# A nanobody on the arginine-rich face of a bacterial DUF4326 domain

One glutamate stands out in this site, because nearly every other charged side chain around it is an arginine or a lysine. The target is a DUF4326 domain-containing protein from bacteria, and the binder is a nanobody, a single antibody domain that reaches its target mainly through three loops, CDR1 to CDR3. Everything below, structures and binding outcomes alike, is computed; no assay stands behind it.

Target sequence: MTPQRIQRKRTKGWRMPPNTVSVTRPGKWGNPFTGVAAAANFKTWLAGNPVLNIHAGRPPSAEAIRAELAGKNLACWCKVGEPCHGDVLLEVANS

Starting nanobody, the first baseline: QVQLVESGGGLVQPGRSLRLSCAASGYDIRDDNAAWYRQAPGKQRELVASIGNIGSTNYADSVKGRFTISRDNGKNTVYLQMNSLKPEDTAVYYCNVDDDEYWGQGTQVTVSS

A model of the two together, with the target as the first chain:
């Protein structure tokens, strides 16, 4: 099964699918950046950027991302097709 | 309708332990990430510990080895076990669930001789 980015929902009765990690705050994989550029900033931060490190601290390594997230679906609130740090994590974890 | 209620705070001597509880009502927290934050007078609120939907934990460096976050989804509750308390742990402790959406009112922890 190919790991997918899942949209979390607040509707009554909705449950997290199996083999799925929520990557939202306040969890360890939450995006420290906000706003319209949040996903792009997250991607640049993971690749290394001293300016973004001032705001967010040092990013997790690709090794840490793979160790915890490889092979798992990643869930966040963003709609499918919207820019999302979950898509960045999904690519890093499984590449 | 959603309510998070923190409890378990108090005044204790250094080296002692406290256990904080965050009981949720009106909302099932089973699929959410949860965290404890704290804020001391004159300081910004800081993350103390978080626990993910699958149980992954993360801790501030200042509390690693002394504090343990846990959850009991059957009781809809998140816990913070605080051992070896120090004066610098003095703060109001807040429970947060779901990306800043739900916060408790806080519980005071004071560590003093």
């Amino acid at each position: 099964m190919t790991p997918q980015r899942i949209q979390r929902k607040r509707t009554k009765g909705w449950r997290m699918p199996p083999n799925t990690v929520s990557v939202t705050r306040p969890g360890k994989w939450g995006n420290p950046f906000t706003g319209v550029a949040a996903a792009a900033n997250f991607k640049t931060w993971l690749a290394g950027n001293p300016v973004l490190n001032i705001h967010a601290g040092r990013p997790p390594s690709a090794e840490a991302i793979r160790a915890e997230l490889a092979g798992k679906n990643l869930a966040c609130w963003c709609k499918v097709g919207e820019p999302c740090h979950g898509d960045v994590l999904l690519e890093v974890a499984n590449s | 309708q959603v309510q998070l209620v923190e409890s378990g705070g108090g005044l204790v001597q250094p080296g002692r332990s406290l256990r904080l509880s965050c009981a949720a009502s009106g909302y099932d927290i089973r699929d959410d990430n949860a965290a404890w934050y704290r804020q001391a007078p004159g300081k910004q609120r800081e993350l103390v510990a978080s626990i993910g939907n699958i149980g992954s934990t993360n801790y501030a460096d200042s509390v690693k080895g002394r504090f343990t976050i846990s959850r009991d989804n059957g009781k809809n509750t998140v816990y913070l076990q605080m051992n070896s308390l120090k004066p610098e742990d003095t703060a109001v402790y807040y429970c947060n669930v779901d990306d800043d959406e739900y916060w408790g009112q806080g519980t005071q922890v004071t560590v003093s001789s």

Numbering simply runs along each chain, with no antibody scheme. The lone glutamate is the target's Glu68, on a helix. Around it lie a strand (Thr20 to Ser22), the turn from Val23 to Trp29, and loops carrying Arg8, Arg10 and Arg15. In the starting model, CDR1 lies near Arg8, Arg15 and the turn, CDR2 runs along the strand towards Glu68, and CDR3 faces Arg10 and Arg25. Each mutant below is built on the current baseline and compared with it.

## CDR1 beside the arginines

The first mutant carries Asp32Thr, in CDR1. Predicted binding is essentially unchanged, and the baseline stays. Asp32 forms a salt bridge with the target's Arg8, while Thr32 hardly reaches it. In the mutant, however, the binder's Asp98 pairs with Arg8 instead. A nearby acid probably covers for the lost charge.

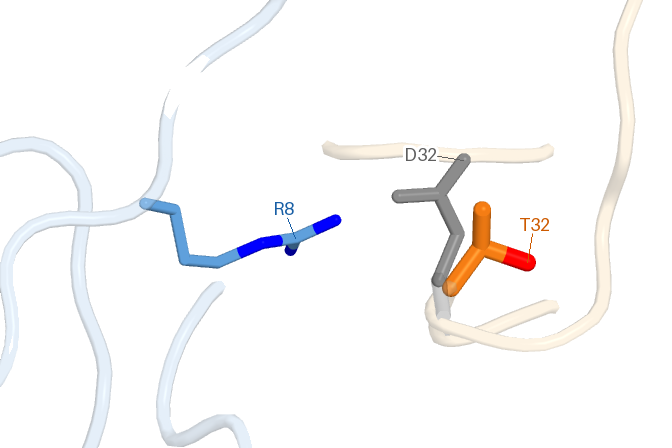
Asp32Thr beside the target's Arg8, with the old side chain in gray, the new one in orange and the target in blue. Throughout, dashed lines are the polar contacts of just the one model drawn; a bond that most other predictions lack is treated as absent in the text.

Next comes Asp31Ile, one position earlier in CDR1. Predicted binding is reduced, so the mutation is dropped. Asp31 packs against the target's Arg15 and Met16, forms a salt bridge with Arg15 and hydrogen-bonds to the backbone of Met16. Ile31 has no lasting contact with the target. The likely reason is charge: isoleucine has none to offer an arginine.

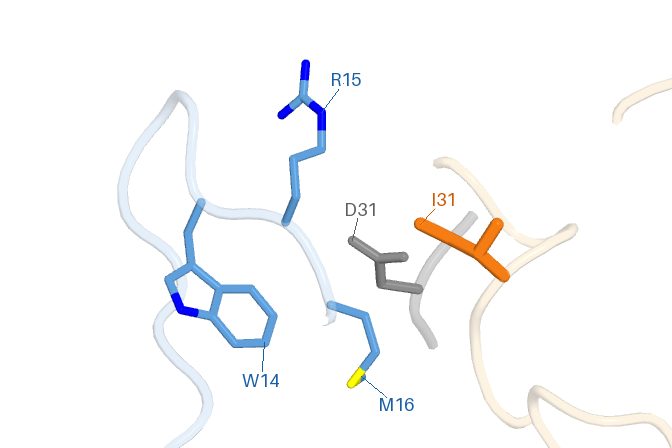
Asp31Ile, with the target's Trp14, Arg15 and Met16.

Asn33Lys changes the CDR1 residue that faces the target's turn. It is expected to hurt binding badly, and the baseline stands. Asn33 hydrogen-bonds to Ser22 and to the backbone of Ser22 and Thr24, and it also packs on Pro26 and Gly27. The lysine cannot be placed reliably in the model, so its contacts can't be read. A longer, positively charged side chain is plausibly a poor substitute for a compact amide on a face this basic.

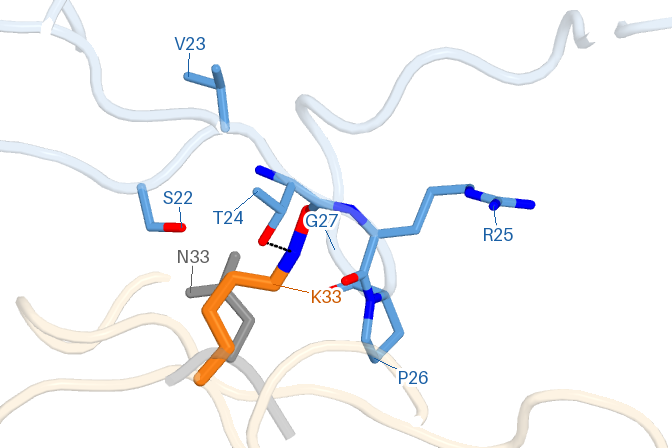
Asn33Lys at the target's turn, from Ser22 to Gly27.

## The CDR3 acids and the centre of CDR1

Asp98Gly removes an acid from CDR3. The mutant is predicted to bind about as well as the baseline, which is kept. Asp98 forms a salt bridge with the target's Arg10. Gly98 has no side chain to do so, but its backbone hydrogen-bonds to Arg10, and the binder's Glu101 now forms a salt bridge with the same arginine. Tyr37, a framework residue of the binder, also comes to pack on the target's Pro26. As with Asp32Thr, a neighbouring acid seems to make up for the missing one.

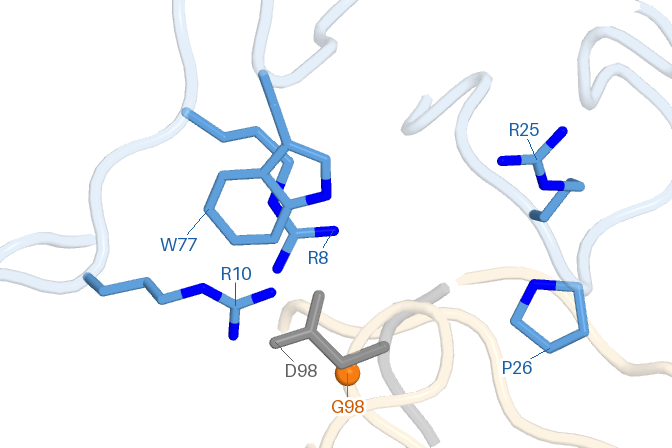
Asp98Gly, with the target's Arg8, Arg10, Arg25, Pro26 and Trp77.

Asn33Leu returns to the centre of CDR1 with a side chain of similar size but no polarity. The mutation is predicted to destabilize the complex strongly, and it is not carried forward. Leu33 still packs on the target's Pro26 and Gly27, but the hydrogen bonds to Ser22 and Thr24 are gone. The binder's Ser50 gains one to the backbone of Pro26, while Asn53 no longer packs on Val21 and Ser22, and Asp99 loses its backbone pairing with Arg25. Greasy contact alone, it appears, does not replace the amide's polar bonds.

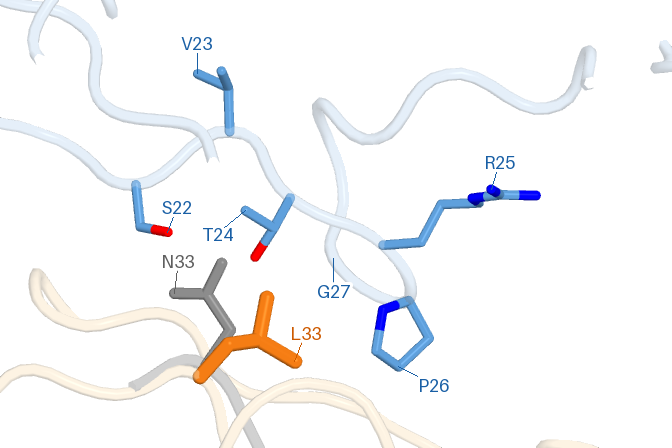
Asn33Leu, with the target's residues from Ser22 to Gly27.

## CDR2 along the strand, and its neighbours

Asn58Asp adds a negative charge at the far end of CDR2. Predicted binding doesn't move appreciably, and the baseline remains. Asn58 packs on the target's Lys28, and Asp58 does the same. An acid near a lysine might be expected to form a salt bridge, but the model shows none, which fits the flat result.

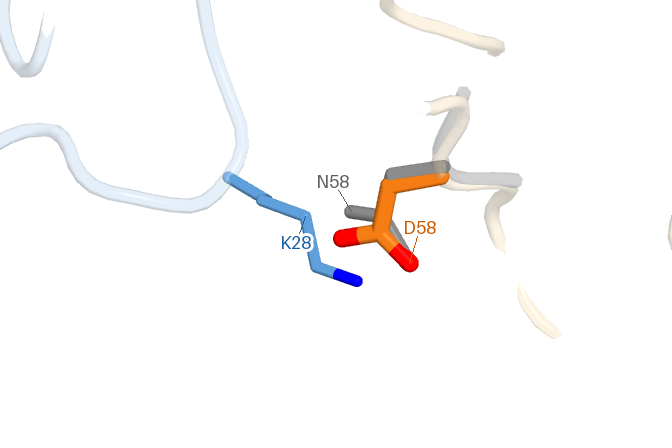
Asn58Asp beside the target's Lys28.

Ile54Phe enlarges a hydrophobic residue in CDR2. It is neither expected to help nor to hurt, and isoleucine stays in the baseline. Ile54 packs on the target's Val21; Phe54 keeps that contact and spreads onto Asn19 and Lys72. The extra surface is probably too peripheral to matter much.

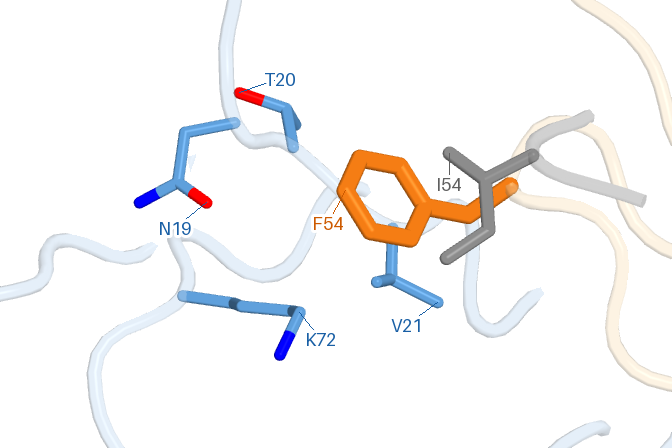
Ile54Phe, with the target's Asn19, Thr20, Val21 and Lys72.

Ser50Tyr puts a large aromatic ring at the start of CDR2. The complex is predicted to be far less stable, so the serine is retained. Ser50 lies close to the target's Pro26, Gly27 and Lys28 with only faint contact. Tyr50 does more on its own account, packing on Gly27 and Lys28 and hydrogen-bonding to the backbone of Lys28. In CDR3, Asp99 now packs on Thr24 and Asp100 forms a salt bridge with Arg25. Yet the binder's Ser56 loses its hydrogen bond to Glu68, and Asn58 comes off Lys28. The tyrosine's bulk may well push its neighbours out of place.

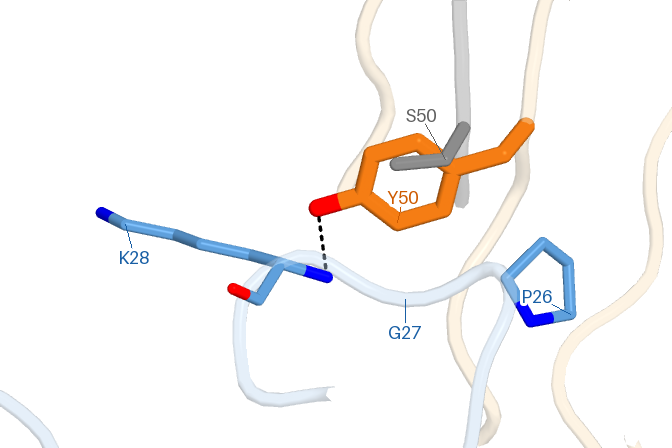
Ser50Tyr, with the target's Pro26, Gly27 and Lys28.

Tyr102Leu swaps an aromatic residue for an aliphatic one near the end of CDR3. The predicted change is negligible, and the baseline is kept. Neither side chain makes a lasting contact with the target, which probably explains why the swap matters so little. The binder's Tyr37 does come to pack on Pro26 here, without any visible benefit.

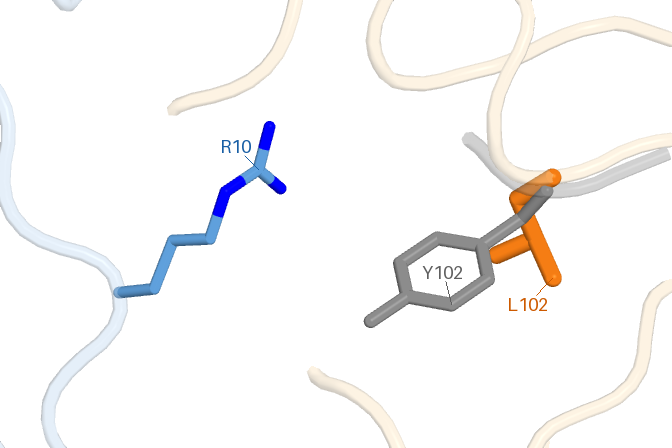
Tyr102Leu, with the target's Arg10.

One mutant combines Arg30Thr in CDR1 with Asn53Thr in CDR2. Together they are predicted to weaken binding severely, and neither is carried forward. Arg30 packs on the target's Arg15 despite their like charges; Thr30 scarcely reaches it. Asn53 hydrogen-bonds to the backbone of Thr20 and Ser22 and packs on Val21 and Ser22, whereas the smaller Thr53 leaves only traces of that. The loss of contact at both places fits the result, but the pair can't be separated.

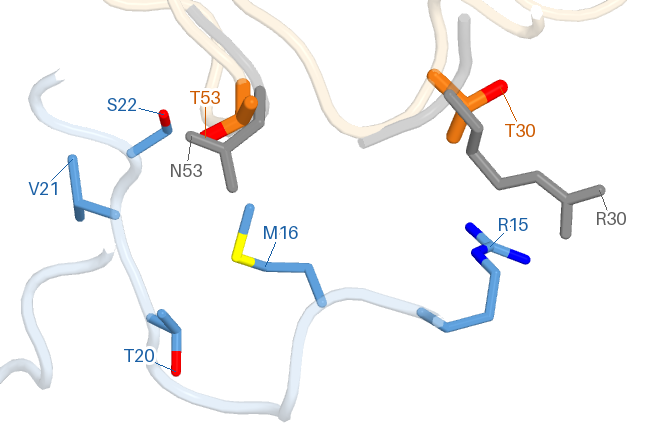
Arg30Thr and Asn53Thr, with the target's Arg15, Met16, Thr20, Val21 and Ser22.

## CDR3 at Arg25 and Pro26

Asp99Tyr exchanges an acid in CDR3 for an aromatic residue. Predicted binding is improved, and Tyr99 enters the baseline. Asp99 packs on the target's Arg25 and shares a backbone hydrogen bond with it. Tyr99 keeps the packing, though that backbone bond is absent from this model, and the binder's Tyr37 now packs on Pro26. A broad aromatic ring may simply suit the long arginine side chain better than a small acid does.

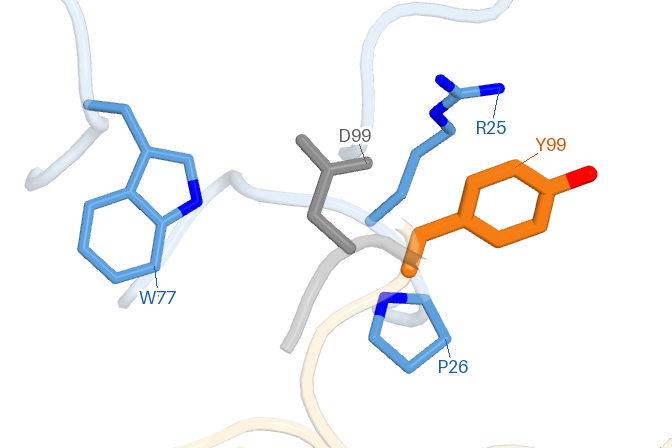
Asp99Tyr, with the target's Arg25, Pro26 and Trp77.

Val97Tyr enlarges the residue at the base of CDR3. It is expected to hurt, and valine stays. Neither side chain does more than brush the target's Pro26, so the visible differences lie elsewhere: the binder's Asn33 gains a hydrogen bond to Thr24, while Tyr37 loses its packing on Pro26 and Ile54 its packing on Lys72. The added bulk perhaps disturbs the loops from within.

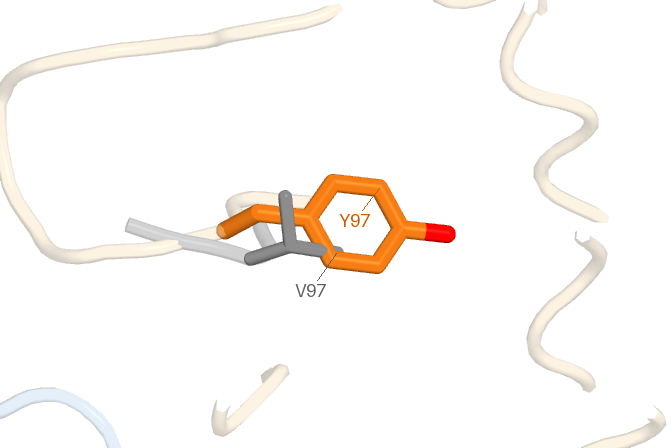
Val97Tyr, with no target residue close enough to be drawn.

## CDR2 at Glu68, and the acids of CDR3

The next mutant pairs Gly52Asn in CDR2 with Glu101Asp in CDR3. The combination is predicted to stabilize the complex, and both mutations join the baseline. Gly52 has no lasting contact with the target, while Asn52 hydrogen-bonds to Glu68. Glu101 is only loosely near Arg10, whereas Asp101 forms a salt bridge with it. Ile54 loses its packing on Lys72. Both new contacts make chemical sense, an amide with a glutamate and an acid with an arginine, but nothing shows which mutation brings the gain.

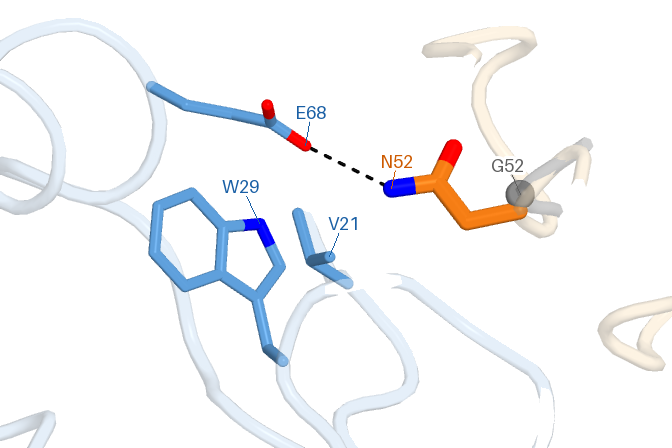
Gly52Asn, with the target's Val21, Trp29 and Glu68.

Asp31Arg and Ile54Asp are tried together, in CDR1 and CDR2. Predicted binding drops sharply, and the baseline stands. Asp31 holds its salt bridge with the target's Arg15 and its contacts with Met16; Ile54 packs on Val21 and Glu68. The model settles on no dependable position for either replacement. Charge offers a likely reason, since the mutant sets an arginine near Arg15 and an acid near Glu68, though the two effects are not isolated.

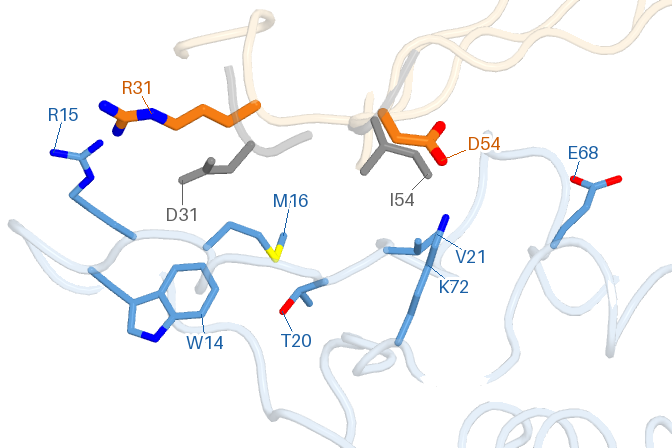
Asp31Arg and Ile54Asp, with the target's Trp14, Arg15, Met16, Thr20, Val21, Glu68 and Lys72.

## CDR1 and CDR3 around the arginines

Arg30Glu in CDR1 is combined with Tyr99Asp, which restores the original acid in CDR3. Predicted binding is reduced, and both are dropped. On paper the contacts look attractive: Glu30 forms a salt bridge with the target's Arg15 in place of the like-charged Arg30, Asp99 forms one with Arg25 and regains the backbone bond there, and Asp98 pairs with Arg8. Against that, the binder's Tyr37 leaves Pro26 and Asp100 loses its salt bridge with Arg25. The listed contacts don't account for the decline, nor can it be assigned to one mutation.

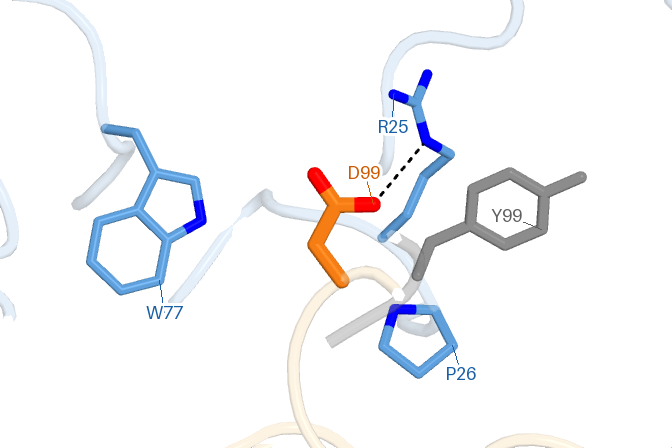
Tyr99Asp, with the target's Arg25, Pro26 and Trp77.

Asp31Tyr in CDR1 comes with Tyr102Trp in CDR3. The pair is expected to hurt, and the baseline is unaltered. Tyr31 packs on the target's Trp14, Arg15 and Met16, but the salt bridge with Arg15 and the hydrogen bond to Met16 disappear. Trp102, like Tyr102, only skims Arg10. Elsewhere the binder's Arg30 loses its packing on Arg15, Asn33 its hydrogen bond to Ser22, and Tyr37 its place on Pro26. Losing the negative charge at position 31 is a plausible cause, although Tyr102Trp can't be ruled out.

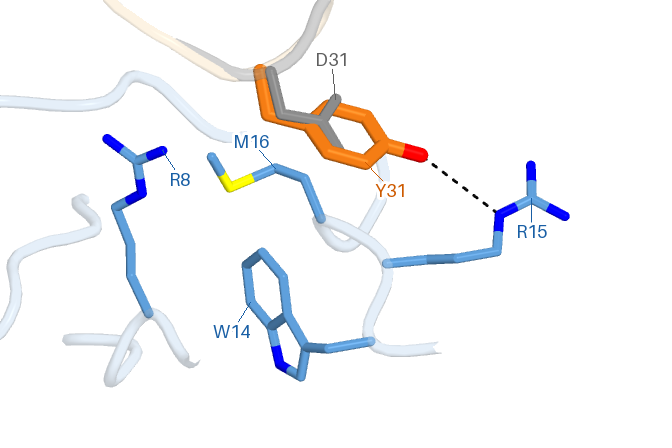
Asp31Tyr, with the target's Arg8, Trp14, Arg15 and Met16.

Asp32Ala revisits the acid facing Arg8. This time predicted binding is improved, and alanine is carried forward. Ala32 leaves the salt bridge with the target's Arg8 behind, and the binder's Asp98 takes it up, giving up its own bond to Arg10. Asp101 still serves Arg10. The same handover to Asp98 accompanies Asp32Thr, where binding stays level, so these contacts don't explain the gain; the baseline also differs between the two.

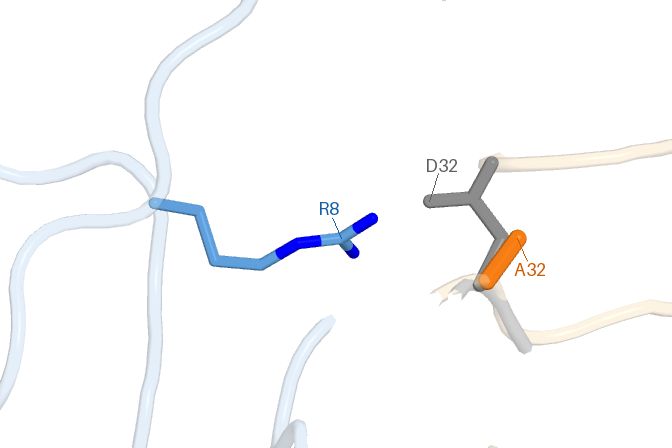
Asp32Ala beside the target's Arg8.

Tyr99Asp appears again, now with Asp100Glu, its neighbour in CDR3. The mutant is predicted to bind less well, and neither mutation is kept. Tyr99 packs on the target's Arg25 and shares a backbone hydrogen bond with it; Asp99 holds no lasting contact. Position 100 goes from a faint touch on Arg25 to nothing. The binder's Tyr37 also leaves Pro26, and Asp101 loses its salt bridge with Arg10. Giving up the aromatic packing may be part of the cause, but the pair stays unresolved.

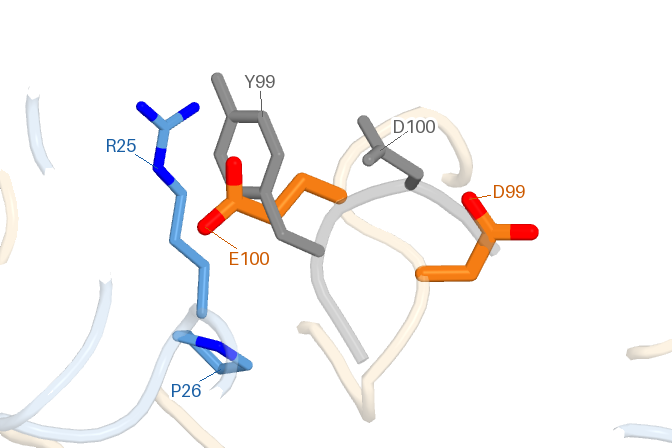
Tyr99Asp and Asp100Glu, with the target's Arg25 and Pro26.

Asn33Gly in CDR1 is joined by Asn58Phe in CDR2. The complex is predicted to be greatly destabilized, and the baseline remains. Asn33 hydrogen-bonds to the target's Ser22 and Thr24 and packs on Pro26 and Gly27; glycine, lacking a side chain, keeps none of this. Phe58 also loses the packing on Lys28. In CDR3, Tyr99 loses its backbone bond with Arg25 and Asp101 its salt bridge with Arg10. The missing amide is a likely contributor, given that lysine and leucine at position 33 each fare very badly alone, but the share due to Phe58 is unknown.

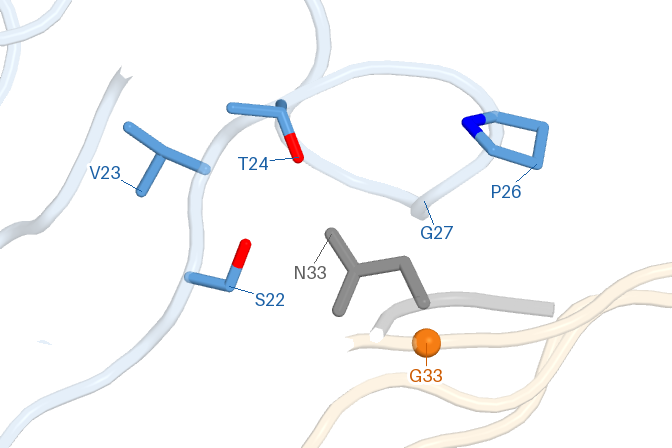
Asn33Gly, with the target's Ser22, Val23, Thr24, Pro26 and Gly27.

The best design is therefore the baseline carrying Asp32Ala, Gly52Asn, Asp99Tyr and Glu101Asp. It is predicted to bind far better than the starting nanobody, and its modelled interface is confident.

Final design: QVQLVESGGGLVQPGRSLRLSCAASGYDIRDANAAWYRQAPGKQRELVASINNIGSTNYADSVKGRFTISRDNGKNTVYLQMNSLKPEDTAVYYCNVDYDDYWGQGTQVTVSS

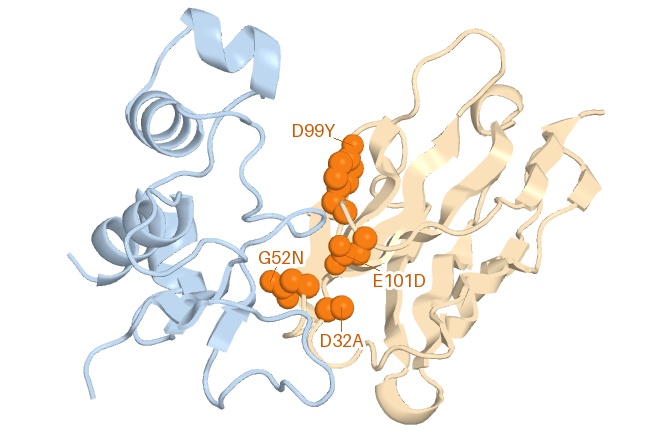
The whole final complex, with the target in pale blue, the binder in pale orange and the changed side chains as orange spheres.

## What this target wants from a binder

The predictions favor a polar, compact centre surrounded by well-placed acids. Binder position 33 is the clearest case: it wants asparagine, which bonds to the target's Ser22 and Thr24 while packing on the turn. Lysine and leucine both fail there, and glycine does no better in its pair. Position 31 wants an acid for Arg15; isoleucine alone is worse, and arginine and tyrosine do poorly in combinations.

In CDR3, an aromatic residue at 99 is favored over aspartate beside Arg25. Acids at 98 and 101 suit Arg8 and Arg10, though they partly cover for each other, and glycine at 98 is tolerated in the starting design. Position 32 needs no acid, since Asp98 can serve Arg8.

In CDR2, asparagine at 53 looks valuable along the strand, and asparagine at 52 suits Glu68, but both were tested only in pairs. Position 54 accepts isoleucine or phenylalanine, and position 58 accepts asparagine or aspartate.

The predictions advise against bulk at 50 and 97, and against trading the polar bonds of Asn33 for greasy contact. Adding positive charge near the arginines, or negative charge near Glu68, also looks unwise, with less certainty. Finally, a new contact is not a gain in itself: Tyr50 makes several, and its mutant is still predicted to bind much worse.